Q: The target is an XRE family transcriptional regulator from Bacillota: MSTVAETVKRILDEQGRTQAWVIEKMNLINPGLHMEKSKFSAIAVGKRKMSSDELLTFCMALEVSPDEFIKKHDREKEVV

The starting binder is a nanobody, numbered sequentially along its chain: EVQLVESGGGLVQAGGSLRLSCVASGIILDGRILAWYRQPPGNERDWVATIFRGIIVAADSVKGRFTVSRDNAKNTLYLQMNSLEPEDTATYYCWDAELKIWGQGTLVTVSS

Folding the sequences together gives this model.
Amino acid sequence: MSTVAETVKRILDEQGRTQAWVIEKMNLINPGLHMEKSKFSAIAVGKRKMSSDELLTFCMALEVSPDEFIKKHDREKEVV
Amino acid sequence: EVQLVESGGGLVQAGGSLRLSCVASGIILDGRILAWYRQPPGNERDWVATIFRGIIVAADSVKGRFTVSRDNAKNTLYLQMNSLEPEDTATYYCWDAELKIWGQGTLVTVSS
Repeated sequence: MSTVAETVKRILDEQGRTQAWVIEKMNLINPGLHMEKSKFSAIAVGKRKMSSDELLTFCMALEVSPDEFIKKHDREKEVV
Repeated sequence: EVQLVESGGGLVQAGGSLRLSCVASGIILDGRILAWYRQPPGNERDWVATIFRGIIVAADSVKGRFTVSRDNAKNTLYLQMNSLEPEDTATYYCWDAELKIWGQGTLVTVSS
């Protein structure tokens, strides 16, 4: 499972949000995405790449920073 | 009663700029998901841009030309439109995602 897929699942688990709920909110924020259950599920299991607009809109919907998608050791390298 | 009132529309030449305002009453705009939509003559309403907590997402057709801001002291949402094209001619509406309410709209006409 890709790092993006792991991060998406972790954030949803931490917030107790369903895929259905976040898909609805993402489409409310950015109707141009036309996000669907099958497309989001594929992202969540690592079978489909998440676009920049999809990632930003996901972060807006869940009120989290895009920094959640930066690898831990890359973040530590940049901070140090 | 909650109301959204758009203003600032008018006639502008291609390449010009215009700033639209949306003044809210009955709600506080800070912290809300707020959007601009537009309806070209004879067409359906199209999404333009959304602002939430200072982050903006916009339709590809307006990226780099339009920006959204909010003045919390005036309880007002703004749409700054630059490099206007005749295809931007439309009635522009502000919209609140939580209440799903629209303003009355303000007409923008872009002449060539």

A: Every structure and every effect on binding discussed here is a computed prediction, not a measurement.

Q: Does F52L weaken or strengthen the binder's association with the target?

A: It is predicted to strengthen it. Phe52, in the binder's CDR2, lies against the target's Met60 and Glu63. Leucine keeps only Met60, which the binder's Thr50 now reaches too. The smaller hydrophobic side chain may let the loop settle more snugly around the methionine. This becomes the working design.

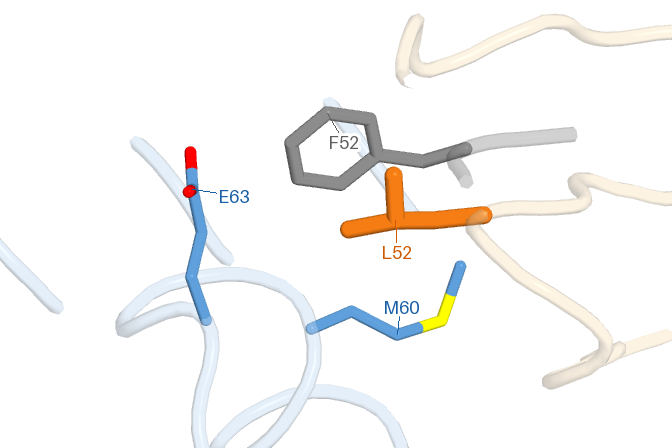
F52L beside the target's Met60 and Glu63, with the old side chain gray, the new one orange and target residues blue. Here and below, any dashes link polar atoms that lie close in one sampled model; the text counts only contacts that most of the models share.

Q: Is R53I harmful or helpful to the complex?

A: Harmful, by prediction, so Arg53 stays. This CDR2 arginine forms a salt bridge with the target's Glu63 in the starting binder, but has no stable contact in the working design. Isoleucine has none either, so the contacts don't explain the loss.

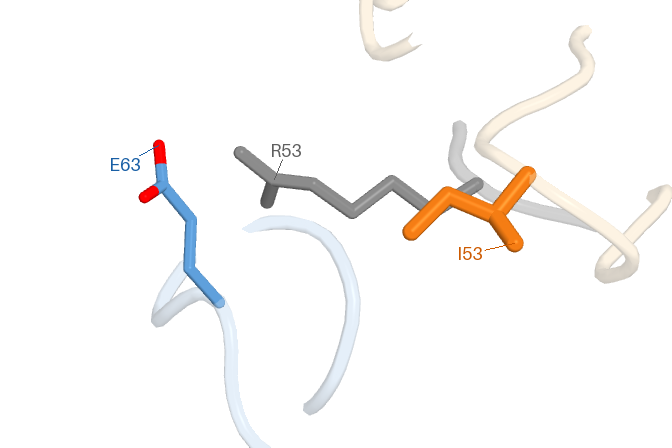
R53I with the target's Glu63.

Q: Tell me what T50M does to affinity.

A: It lowers predicted affinity sharply. The binder's Thr50, in CDR2, hydrogen-bonds to the backbone of the target's Ile29 and nestles against Ile29 and Met60. With methionine, no reliable binding arrangement emerges. It lacks the hydroxyl and is probably too long for the space.

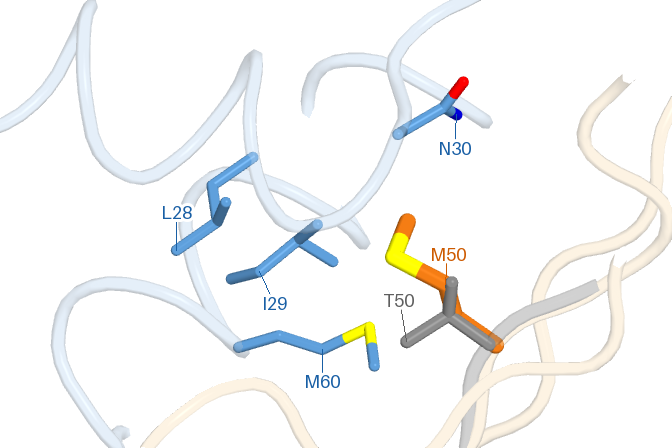
T50M overlaid on the working design's pose, with the target's Leu28, Ile29, Asn30 and Met60.

Q: Help me understand how T50Y affects recognition of the target.

A: Predicted recognition suffers badly, and the binder again cannot be placed with confidence. Tyrosine has a hydroxyl, but at the far end of a bulky ring, where it is unlikely to reproduce threonine's short reach to the target's backbone.

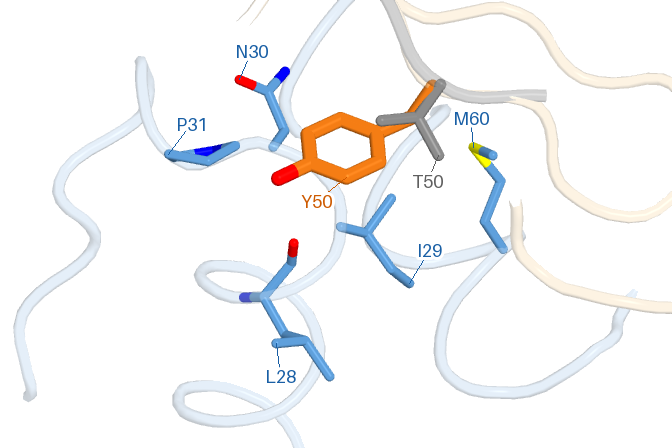
T50Y overlaid on the working design's pose, with the target's Leu28, Ile29, Asn30, Pro31 and Met60.

Q: Before I put T50V on the order sheet, does it hurt binding?

A: Yes, predicted binding suffers greatly, with no dependable pose. Valine is nearly threonine's shape, with a methyl in place of the hydroxyl. That suggests the hydrogen bond to the target's Ile29 matters in its own right. Thr50 stays.

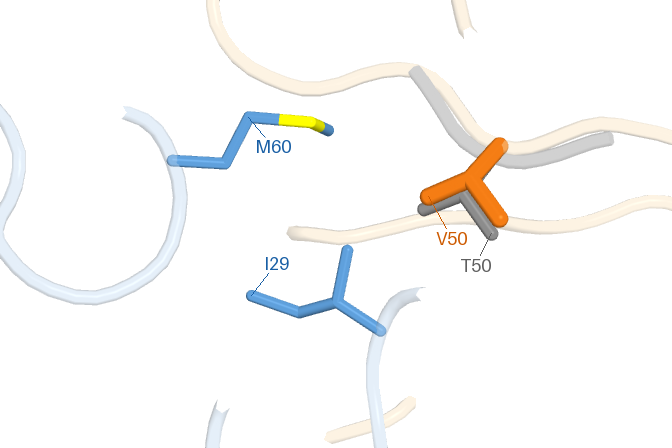
T50V overlaid on the working design's pose, with the target's Ile29 and Met60.

Q: In what direction, if any, would R53Y move binding?

A: Upward, in the prediction. Neither arginine nor tyrosine holds a lasting contact with the target, so the contacts leave the gain unexplained. Tyr53 joins Leu52 in the working design.

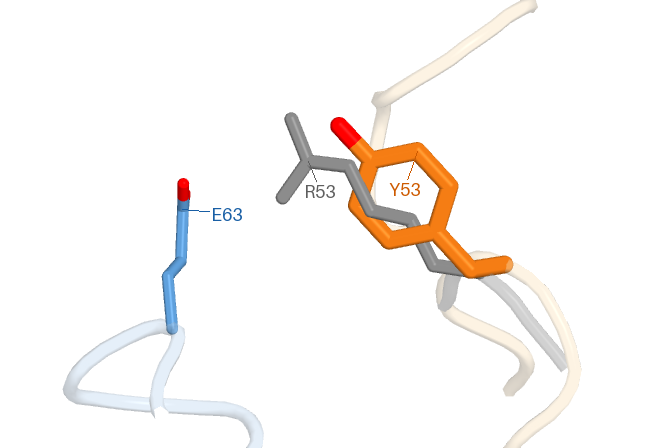
R53Y with the target's Glu63.

Q: Does K100T weaken or strengthen the association?

A: It is predicted to weaken it greatly. Lys100, in the binder's CDR3, only grazes the target's Leu28, and the shorter threonine makes no consistent contact. So faint a touch hardly accounts for so large a loss. The lysine may also support its own loop, and it is kept.

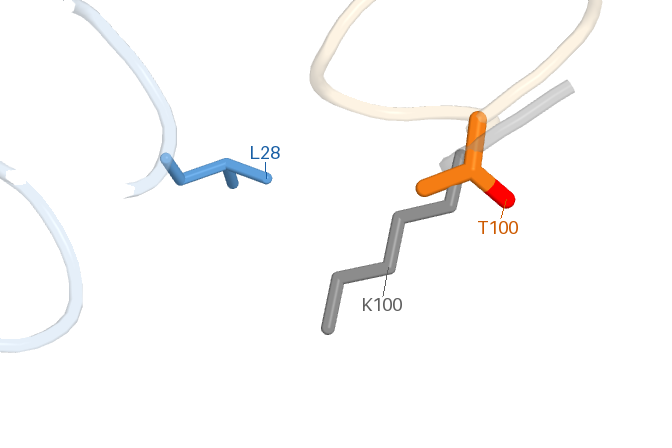
K100T with the target's Leu28.

Q: Is I33V harmful or helpful?

A: Very harmful to the modelled complex. The binder's Ile33, in CDR1, rests on the target's Ile29. Valine is one carbon shorter and only just reaches it, which probably loosens an important hydrophobic contact. Ile33 stays.

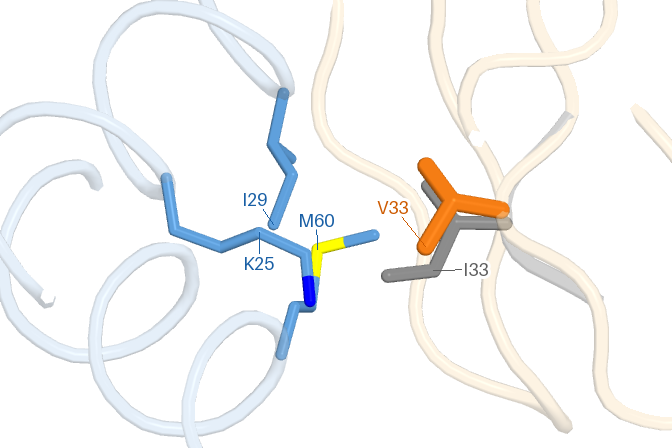
I33V with the target's Lys25, Ile29 and Met60.

Q: What does I51L do to affinity?

A: It lowers predicted affinity. The binder's Ile51, in CDR2, brushes the target's Met60, while leucine has no regular contact, and the pose shifts. The binder's Tyr53 now touches and hydrogen-bonds to the target's Glu63, and its Val57 meets the target's Ile29. However, its Thr50 loses Met60 and its Ile55 loses the target's Pro66. Isoleucine's branching may hold the loop in a better position, so the mutation is dropped.

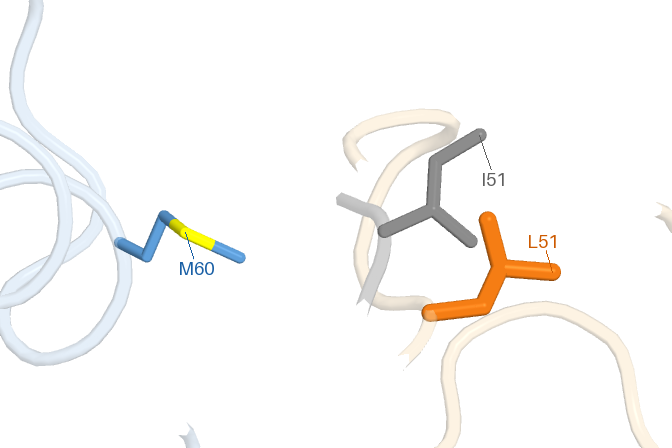
I51L with the target's Met60.

Q: How does I33M affect recognition?

A: Predicted recognition suffers severely. Isoleucine's contact with the target's Ile29 gives way to a complex with no trustworthy pose. Methionine is hydrophobic too, but longer, unbranched and more flexible. Taken with valine, this suggests the position needs isoleucine's particular shape, and the working design keeps it.

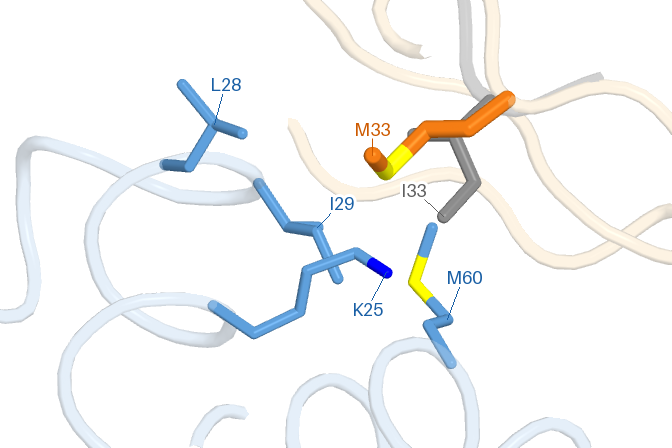
I33M with the target's Lys25, Leu28, Ile29 and Met60.

Q: Before I order L52F, does it hurt binding?

A: Yes, binding is expected to suffer. Restoring phenylalanine, now beside the binder's Tyr53, keeps the contact with the target's Met60 and adds Glu63, but the binder's Thr50 loses Met60. This mirrors F52L and supports the idea that the ring keeps Thr50 from settling in. Leu52 stays.

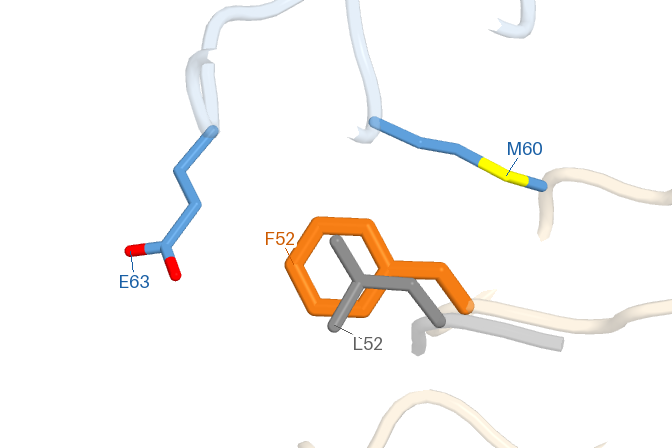
L52F with the target's Met60 and Glu63.

Q: Which way, if any, would V57I move binding?

A: Steeply downward, by prediction. The binder's Val57, in CDR2, fits against the target's Asn30, Leu56 and Met60. With isoleucine, no convincing complex forms, so there appears to be no room for even one more carbon.

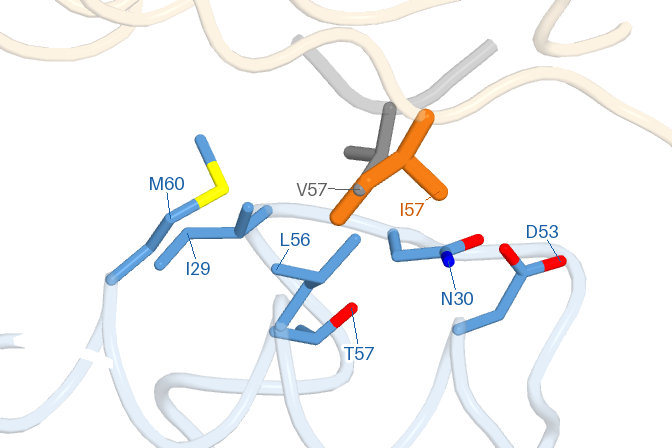
V57I with the target's Ile29, Asn30, Asp53, Leu56, Thr57 and Met60.

Q: Does T50I weaken or strengthen the association?

A: It weakens the predicted association greatly, leaving the binder's placement uncertain. Isoleucine branches as threonine does, but adds bulk and cannot offer a side-chain hydrogen bond to the target's Ile29. None of the four replacements puts a hydroxyl where threonine does, which may be why all fare so poorly.

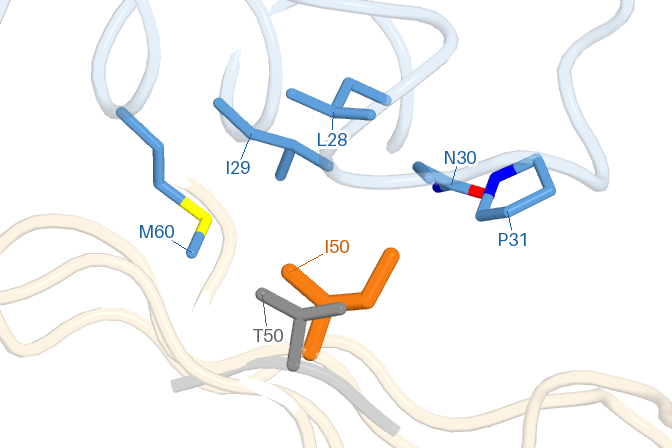
T50I overlaid on the working design's pose, with the target's Leu28, Ile29, Asn30, Pro31 and Met60.

Q: Is V57T harmful or helpful?

A: Very harmful, as predicted here. Threonine keeps the target's Leu56 and gains a hydrogen bond to the backbone of its Ile29, but gives up Asn30 and Met60. The binder's Asp60 also no longer sits near the like-charged Asp53 of the target. Apparently neither the new bond nor that relief makes up for the lost packing. The site seems to need a side chain both small and nonpolar, so Val57 stays.

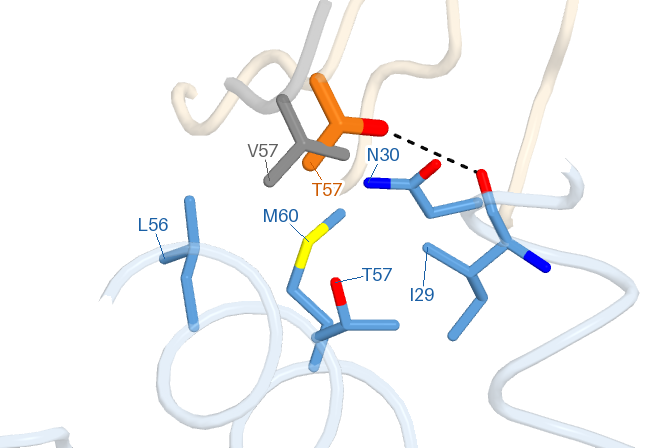
V57T with the target's Ile29, Asn30, Leu56, Thr57 and Met60.

Q: Tell me what A97L does to affinity.

A: It raises predicted affinity substantially. In the working design, the binder's Ala97, in CDR3, has no persistent contact. Leucine reaches the target's Leu28 and Ile29, probably covering hydrophobic surface that alanine is too short to bury. The binder's Trp95 loses its contact with Leu28, while its Leu52 gains one with the target's Glu63. Leu97 joins Leu52 and Tyr53 in the working design.

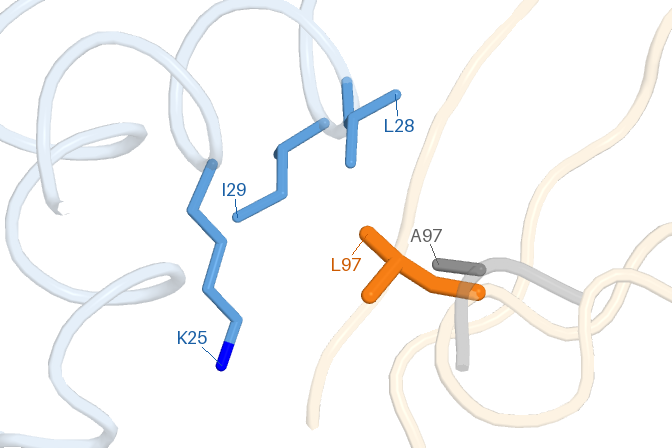
A97L with the target's Lys25, Leu28 and Ile29.

Q: What is the effect of L52P on recognition?

A: Predicted recognition suffers heavily. Leucine lies against the target's Met60 and Glu63, whereas proline yields no credible pose. Proline has less reach, constrains the backbone and lacks an amide hydrogen, so it may distort CDR2. Leu52 is kept.

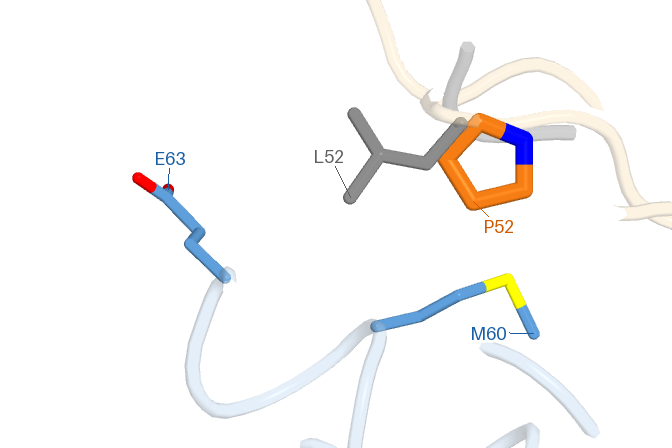
L52P with the target's Met60 and Glu63.

Q: Before I put I55M on the order sheet, does it hurt binding?

A: No, it is predicted to help. The binder's Ile55, in CDR2, touches the target's Leu56, Met60 and Pro66. Methionine keeps them all and adds Cys59, its longer, flexible chain probably reaching further into this hydrophobic patch. Met55 enters the working design.

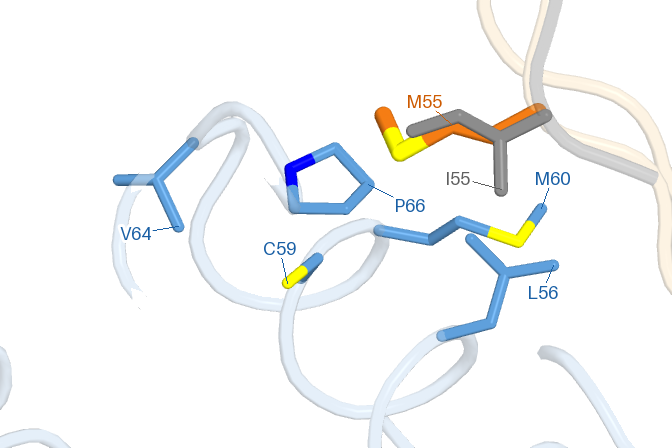
I55M with the target's Leu56, Cys59, Met60, Val64 and Pro66.

Q: Which design is best overall?

A: The one carrying F52L, R53Y, I55M and A97L. Its predicted binding is far better than the starting nanobody's, and its interface is modelled with confidence.

Its sequence is: EVQLVESGGGLVQAGGSLRLSCVASGIILDGRILAWYRQPPGNERDWVATILYGMIVAADSVKGRFTVSRDNAKNTLYLQMNSLEPEDTATYYCWDLELKIWGQGTLVTVSS

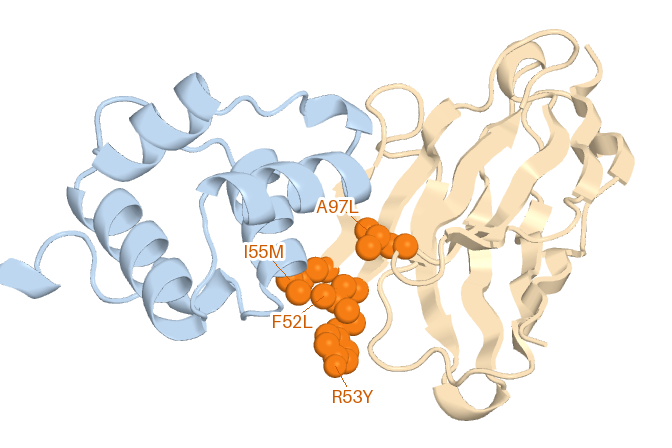
The whole final complex, with the target pale blue, the binder pale orange and the side chains that differ from the start as orange spheres.

Q: What does this target want from a binder?

A: The predictions favor closely fitted hydrophobic side chains on two helical patches of the target, one at Leu28 and Ile29, the other at Leu56, Cys59, Met60 and Pro66. On the binder, Ile33 and Leu97 cover the first, while Leu52, Met55 and Val57 cover the second. Thr50 spans both and supplies a hydrogen bond to the target's Ile29 backbone.

The binder's framework contributes too, though no mutation tests these contacts. Its Trp47 lies on the target's Asn30 and Pro31, and its Lys63 forms a salt bridge with the target's Asp53, despite the binder's Asp60 nearby.

Extra reach is favored at binder positions 55 and 97, and leucine over phenylalanine or proline at 52. Tyr53, Ile51 and Lys100 are also preferred, despite little or no direct contact. The predictions argue against removing or displacing the hydroxyl at 50, shortening or lengthening the side chain at 33, and adding bulk or polarity at 57. A new hydrogen bond does not appear to repay lost packing against the target's Met60.